Mutations in a nanobody modelled against a staphylococcal YlbF family regulator

The target is a YlbF family regulator from Staphylococcus, possibly one domain of the full protein. Its site is a helical surface that mixes hydrophobic side chains with polar and charged ones, and the binder is a 126-residue nanobody. All structures are predictions, and every reported effect is computed from the modelled interface, not measured.

Target sequence: MYDKAEIIAKAQALSDQIKALETVKEYQKVEQQIHRNHHIDAWMADLKQRQKQSVNLQNYGKMEAFKRSEAEIAEIQQKINALPIVTEFRDAQADANDLLQMMINTMADQLNAAHHKQ

Starting nanobody: QVQLVESGGGSVQAGGSLRLSCAASGNISRIKILGWFRQAPGKEREGVAALYKGDGSTYYADSVKGRFTVSLDNAKNTVYLQMNSLKPEDTALYYCAANGLWLPFGVLDPDWYPYWGQGTQVTVSA

In silico complex, binder last:
């Protein structure tokens, strides 16, 4: 049988677990929506190839072609950055990371409390 | 044209800590993302942590969340990986990597990174 302090602590831990599950589910939902977007996938694949080419152009001293390549890369990045779903993904990812850090800090506090029980 | 030099590797017992450093030099003003990767013997290189230089946002592989922290000293152009609560599974060659592109996702995919250091060994004894 638990006293009031133990009941409150367990209720708080459960509340944190529920919040973590909801935040993670929202992140997963947005992640799935992004990966189903064939335009984003195509633009990311194009960016990857263009970066490899741009590095080669710079390494071989092809400075005019390099400048054009960098400008084209910037245009593709602007298209990606302008998508609302990309902003939603970044926000959801940040929320999930913040919550994970808070959970880790809480678990560290609980481990210290367990050792302190002596 | 971008040079990355890792340091801070070594041997430590399980539960211990290490801090890796990666000094960036050369044409570093174009770097958008700095990442840490690792490769254990017989395994593929995997992403560990990444940091966006612009806003300081960080991302971690699930296997290291809560144990590892990536940070950046802009004045020294040095990225750090603080590794706490180390496990034998963390034994690997650790690489610093840099990317000139902003990525909305996939920052832990090594195929995005054109610039790599030579690696520093981390060994964790049981």
């Amino acid at each position: 049988m638990y006293d009031k302090a133990e009941i409150i602590a367990k209720a708080q831990a459960l509340s944190d677990q529920i919040k973590a599950l909801e935040t993670v589910k929202e992140y997963q939902k947005v992640e799935q929506q992004i990966h189903r977007n064939h335009h984003i996938d195509a633009w990311m694949a194009d960016l990857k190839q263009r970066q490899k080419q741009s590095v080669n152009l710079q390494n071989y001293g092809k400075m005019e072609a390099f400048k054009r390549s960098e400008a084209e890369i910037a245009e593709i990045q602007q298209k990606i950055n302008a998508l609302p779903i990309v902003t939603e993904f970044r926000d959801a990812q940040a929320d999930a990371n913040d919550l994970l850090q808070m959970m880790i800090n809480t678990m560290a506090d609980q481990l210290n409390a367990a050792h302190h029980k002596q | 044209q971008v040079q990355l030099v890792e340091s801070g590797g070594g041997s430590v017992q399980a539960g211990g800590s290490l801090r890796l450093s990666c000094a960036a030099s050369g044409n570093i003003s174009r770097i958008k993302i700095l990442g840490w990767f690792r490769q254990a013997p017989g395994k593929e290189r995997e992403g560990v942590a990444a940091l966006y230089k612009g806003d300081g946002s960080t991302y971690y592989a699930d296997s290291v969340k809560g144990r590892f922290t990536v940070s950046l000293d802009n004045a020294k152009n040095t990225v750090y990986l603080q590794m706490n609560s180390l496990k034998p599974e963390d034994t690997a060659l650790y690489y610093c990597a840099a990317n000139g592109l902003w990525l909305p996702f996939g920052v832990l995919d090594p195929d995005w990174y054109p610039y790599w250091g030579q690696g520093t060994q981390v060994t964790v004894s049981a």

Numbering runs sequentially along each chain, not by an antibody scheme. Mutated residues belong to the nanobody and their contact partners to the target. Each step modifies, and is compared with, the best design so far, called the reference. Initially this is the starting nanobody, whose CDR3 loop supplies most of the contacts.

Step 1 combines T58E in CDR2 with L103Y in CDR3. Thr58 only grazes target Asn97, and Leu103 lies lightly against Met44 and Arg90. The modelled interaction gets weaker, and both mutations are dropped. No reliable binding arrangement emerges, so it is unclear whether the added charge or the larger ring is responsible.

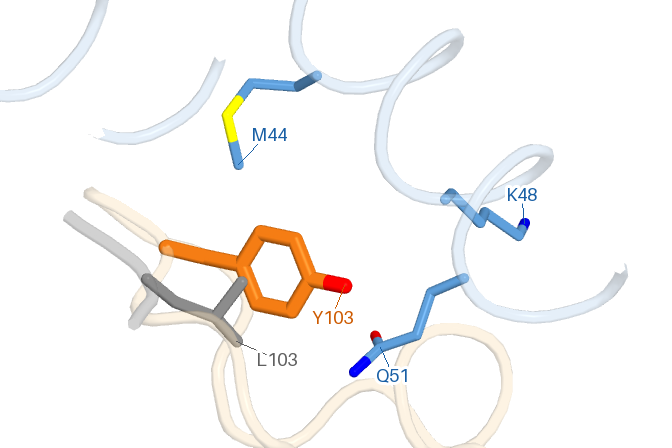
L103Y near target Met44, Lys48 and Gln51, with the old side chain gray, the new one orange and target residues blue. Dashes in these pictures mark polar contacts in a single prediction; some don't hold up in repeat predictions, and the text doesn't count them.

Step 2 makes R30M in CDR1 and S57Y in CDR2. Arg30 rests on target Phe66 and forms a salt bridge with Glu70, while Ser57 brushes Arg90. Predicted affinity is essentially unchanged, and the reference stays. Met30 finds no steady partner, and hydrogen bonds to target Arg90 and Gln51 disappear elsewhere. Tyr57 lies against Tyr27 and Gln93, which may offset these losses.

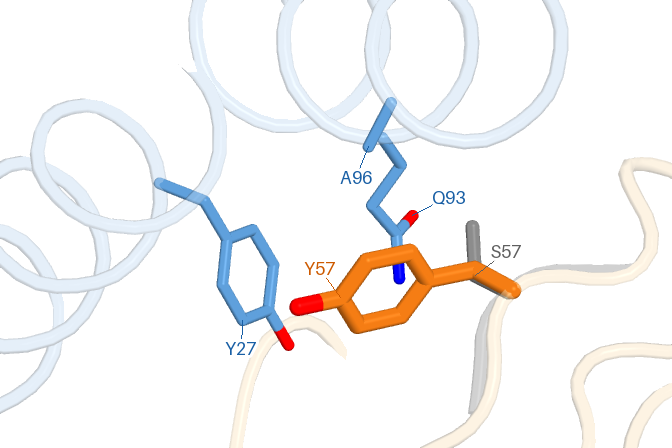
S57Y with target Tyr27, Gln93 and Ala96, the old binder superimposed on the new pose.

Step 3 pairs R30S, at the same partner of Phe66 and Glu70, with L101M in CDR3, where leucine contacts target Leu47 and Gln51. The calculation shows no real preference, so neither is kept. Ser30 makes no lasting contact, whereas the flexible Met101 retains both partners and reaches Ile73. Having been removed twice without a net cost, the Arg30 salt bridge appears dispensable.

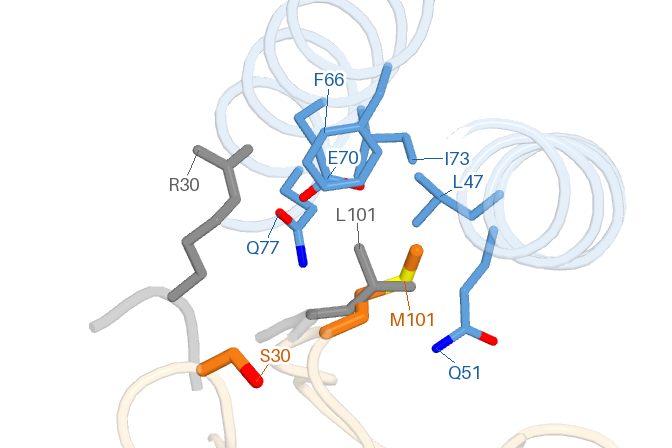
L101M and R30S with target Leu47, Gln51, Phe66, Glu70, Ile73 and Gln77.

In step 4, L101Q replaces the leucine beside Leu47 and Gln51, and P114S replaces a CDR3 proline lying on target Gln51 and Val55. The variant is a much poorer predicted binder and is discarded. Its placement is uncertain. Both mutations trade nonpolar contact for a polar group, and serine may also loosen the loop.

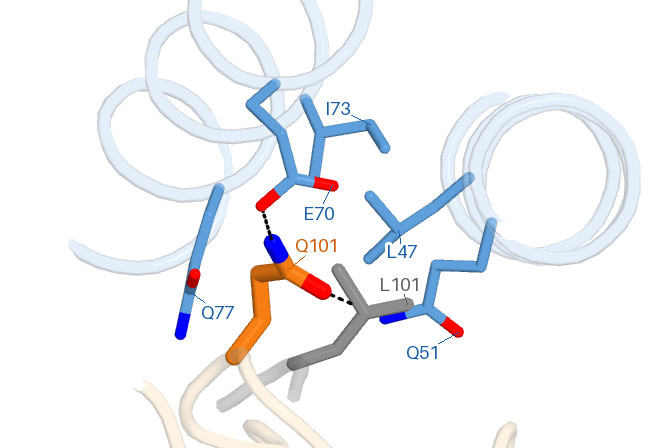
L101Q with target Leu47, Gln51, Glu70, Ile73 and Gln77.

Step 5 introduces D55S, at a CDR2 aspartate salt-bridged to target Arg90, and L101I, against Leu47 and Gln51. The modelled interaction is about as strong as before, and the reference stands. Ile101 adds a contact with Ile73. The pose shifts: Ser55 makes a backbone hydrogen bond with Asn97, and binder Tyr52 and Ser57 settle against Gln93, perhaps compensating for the lost polar bonds to Arg90.

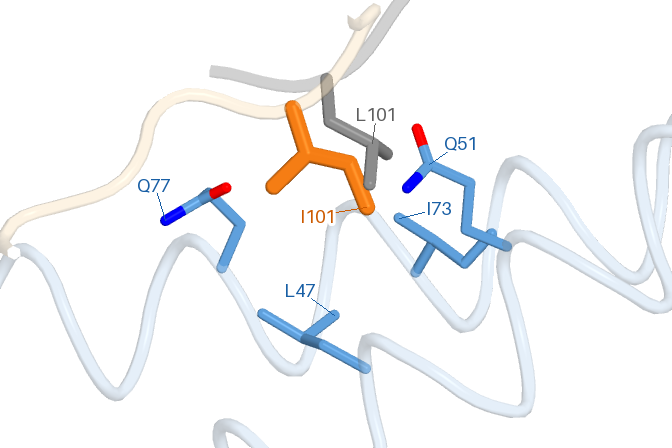
L101I with target Leu47, Gln51, Ile73 and Gln77.

Step 6 tests Y52W in CDR2 and G100L in CDR3. Tyr52 leans on and hydrogen-bonds to target Arg90, and Gly100 just reaches Gln51. The pair is expected neither to help nor to hurt, and is not adopted. Trp52 contacts Gln93 as binder Tyr59 leaves it, and Leu100 remains marginal, so the extra bulk seems to add little useful surface.

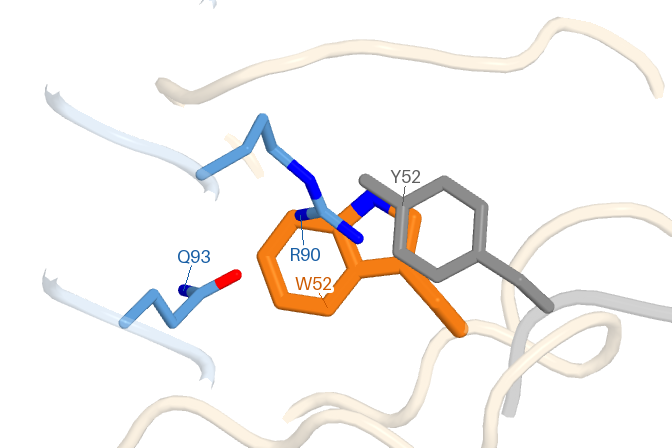
Y52W with target Arg90 and Gln93.

Step 7 joins D55S, at the salt bridge to Arg90, with N99T, at a CDR3 asparagine hydrogen-bonded to target Gln51. Predicted affinity rises, and this variant becomes the reference. Thr99 keeps the hydrogen bond, while Ser55 only skims Gln93 and Asn97. The pose shifts, bringing binder Tyr52 and Ser57 onto Gln93 and Pro104 onto Ile34. Since D55S gave no net gain in step 5, the branched threonine may help by steadying the loop, although neither mutation is tested alone.

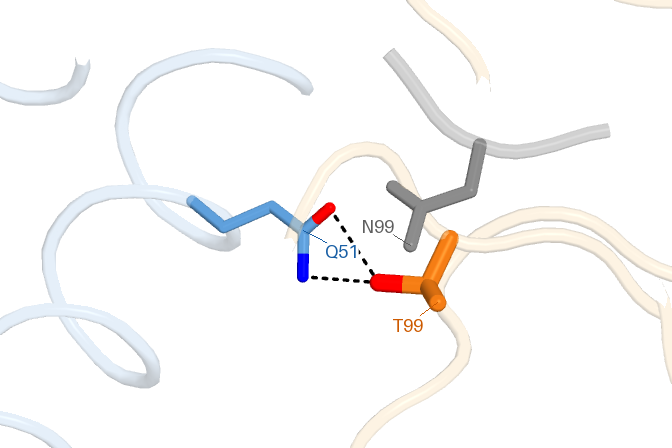
N99T with target Gln51.

Step 8 makes Y59F, at a CDR2 tyrosine now resting on target Tyr27, and L101F, beside Leu47 and Gln51. The calculation strongly disfavors the pair, which is rejected, and gives no dependable pose. A rigid ring may crowd a space that accepted methionine and isoleucine, but loss of the Tyr59 hydroxyl could also matter.

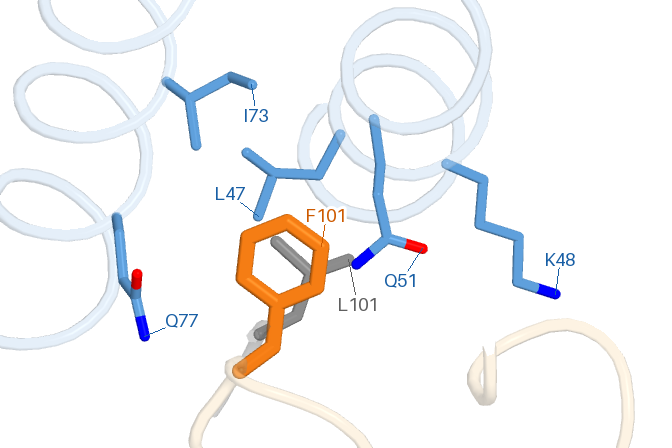
L101F with target Leu47, Lys48, Gln51, Ile73 and Gln77.

Step 9 combines Y52R with L101Q. Here Tyr52 both contacts and hydrogen-bonds to target Gln93, and Leu101 still meets Leu47 and Gln51. Predicted affinity falls sharply, leaving the reference in place, and the binder cannot be positioned with confidence. Gln101 has now accompanied two large losses, suggesting that a polar amide suits this spot poorly, though Arg52 also brings positive charge toward the region of Arg90.

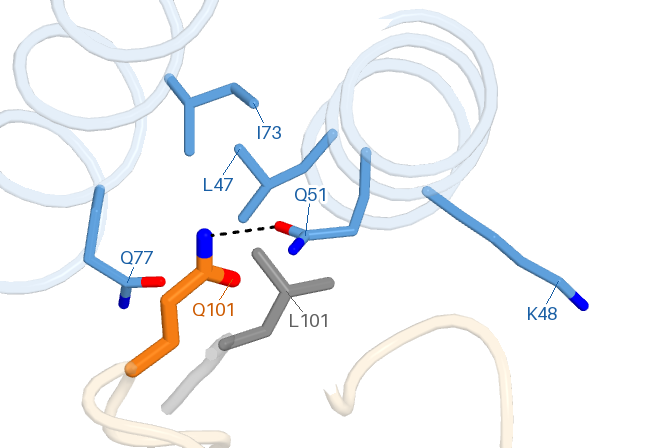
L101Q with target Leu47, Lys48, Gln51, Ile73 and Gln77.

Step 10 takes L101I, again at Leu47 and Gln51, together with P104R, at a CDR3 proline seated against target Ile34 and Met44. The modelled interaction gets far weaker, and both are set aside. No trustworthy pose results. Ile101 was tolerated in step 5, so the likelier cause is a long, charged arginine in a hydrophobic patch.

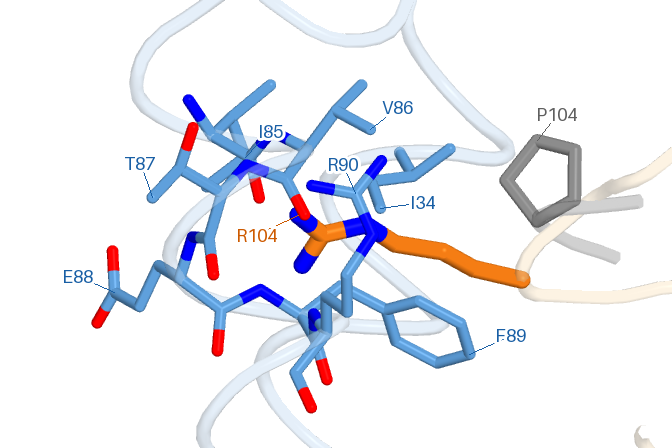
P104R with target Ile34, Ile85, Val86, Thr87, Glu88, Phe89 and Arg90, the variant superimposed on the earlier design's pose.

Step 11 makes G100N and L101V. The Gly100 backbone hydrogen-bonds to target Gln51, and Leu101 touches Leu47 and Gln51. The result is a better predicted binder and the new reference. Asn100 and Val101 preserve those contacts, while binder Ser57 gains Thr23 and a hydrogen bond to Gln93, and Tyr59 gains Val24. Binder Tyr52 and Pro104 lose Gln93 and Ile34, respectively. The mutations may help by reseating the loops, but their contributions cannot be separated.

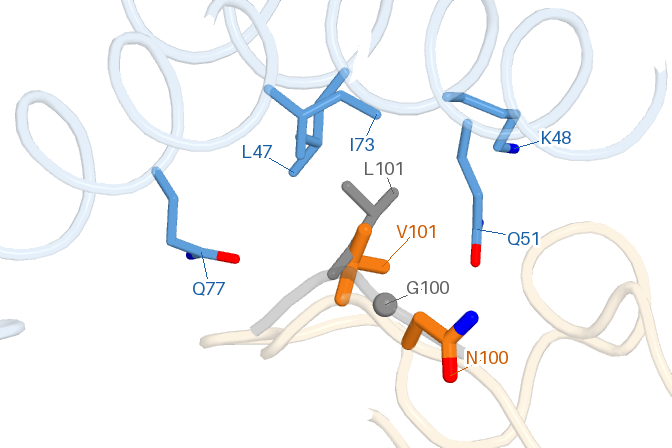
L101V and G100N with target Leu47, Lys48, Gln51, Ile73 and Gln77.

Step 12 applies L103I and D111E in CDR3. Leu103 scarcely meets target Met44, whereas Asp111 forms salt bridges with both Lys48 and Lys52. These mutations are expected to hurt and are not retained. Ile103 stays peripheral, and Glu111 still touches Lys48 but bridges only to Lys52. Binder Ser57 and Gly106 also lose contacts. The shorter aspartate probably fits the lysine pair better, though the isoleucine may share responsibility.

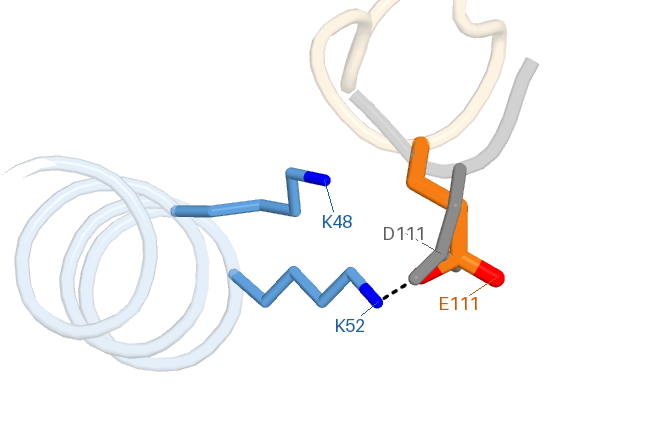
D111E with target Lys48 and Lys52.

Step 13 changes CDR2 with G54S and S55A. Gly54 has no steady partner, and Ser55 is only loosely in touch with target Gln93 and Asn97. The calculation favors the pair, which passes into the reference. Ser54 remains out of steady contact, but Ala55 sits against Gln93 and binder Pro104 regains Ile34. A small methyl group may nestle against the glutamine more readily than a hydroxyl, and Ser54 could influence loop shape.

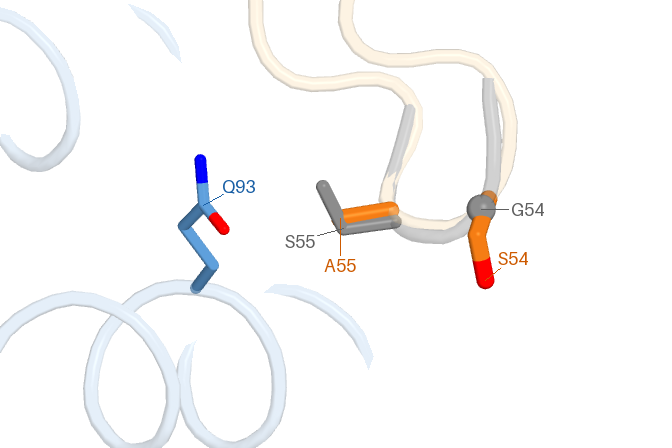
S55A and G54S with target Gln93.

Step 14 tests A55H, at that contact with Gln93, and P104V, where proline now meets target Ile34, Met44 and Ile80. Predicted affinity falls steeply, and the reference is kept. His55 moves to Ala94 and a backbone hydrogen bond with Asn97, Val104 loses Ile80, and binder Tyr52 and Ser57 lose Phe89 and Thr23. Hydrophobicity alone may not replace proline's shape, although the larger histidine could also displace CDR2.

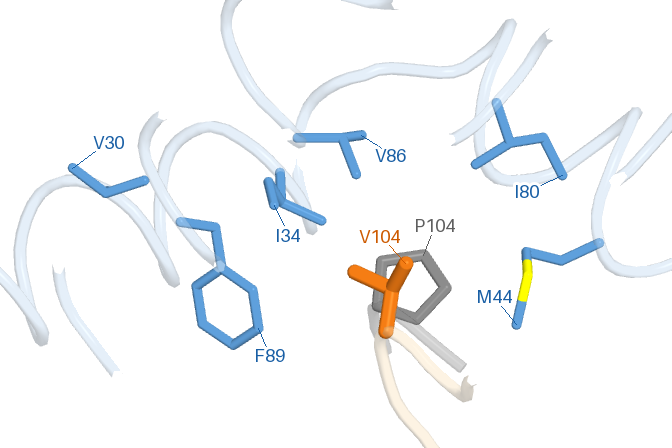
P104V with target Val30, Ile34, Met44, Ile80, Val86 and Phe89.

Step 15 pairs Y52F with N100E. Tyr52 lies against target Phe89, and the Asn100 backbone hydrogen-bonds to Gln51. The modelled interaction gets much weaker, so neither is carried forward. Phe52 contacts Tyr27 instead, and Glu100 comes close to target Glu70. Repulsion between the two acids is a plausible cause, but the missing tyrosine hydroxyl may contribute.

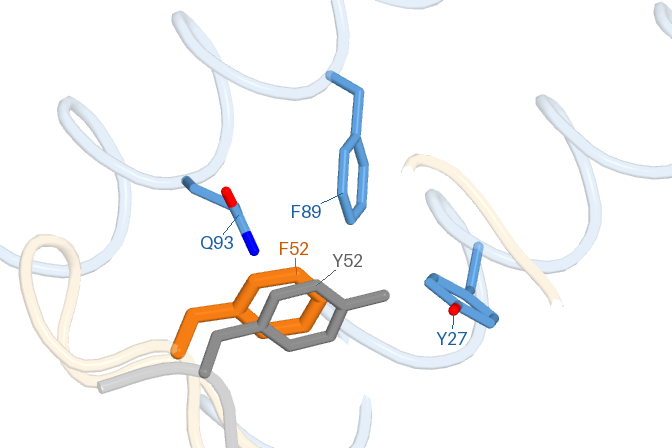
Y52F with target Tyr27, Phe89 and Gln93.

The best design is that of step 13, carrying G54S, D55A, N99T, G100N and L101V relative to the start. It is a far better predicted binder than the starting nanobody, with an interface modelled at moderate confidence.

Final nanobody: QVQLVESGGGSVQAGGSLRLSCAASGNISRIKILGWFRQAPGKEREGVAALYKSAGSTYYADSVKGRFTVSLDNAKNTVYLQMNSLKPEDTALYYCAATNVWLPFGVLDPDWYPYWGQGTQVTVSA

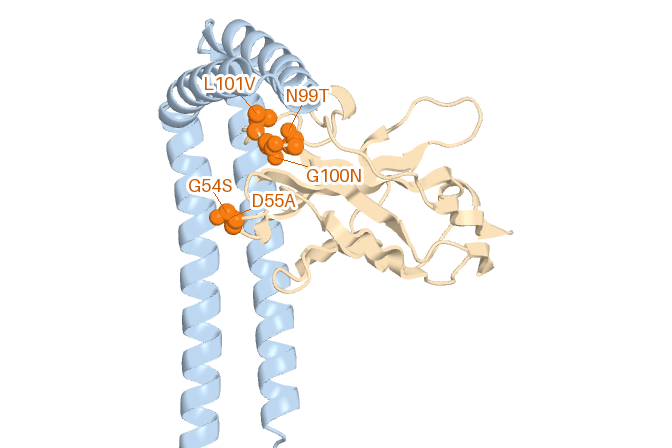
The final complex, with the target pale blue, the binder pale orange and side chains that differ from the start as orange spheres.

The predictions favor an interface carried by CDR3. Binder Pro104 and Phe105 cover the hydrophobic patch around target Ile34 and Met44, Trp102 lies against Val86, Phe89 and Arg90, and Trp112 against Met44, Leu47 and Lys48. Of these four, only the proline was varied. Target Gln51 takes hydrogen bonds from binder Thr99 and through the backbone at Asn100 and Trp112, while Asp109 and Asp111 answer the positive charge around Lys48 and Lys52. Position 101 suits a nonpolar, nonaromatic side chain such as valine. In CDR2, the calculations favor a small neutral residue at 55 beside target Gln93, with tyrosines retained at 52 and 59.

Because mutations came in pairs, the cautions are inferences. The predictions argue against replacing Pro104, placing glutamine or phenylalanine at 101, lengthening Asp111, or putting an acid at 100 near target Glu70.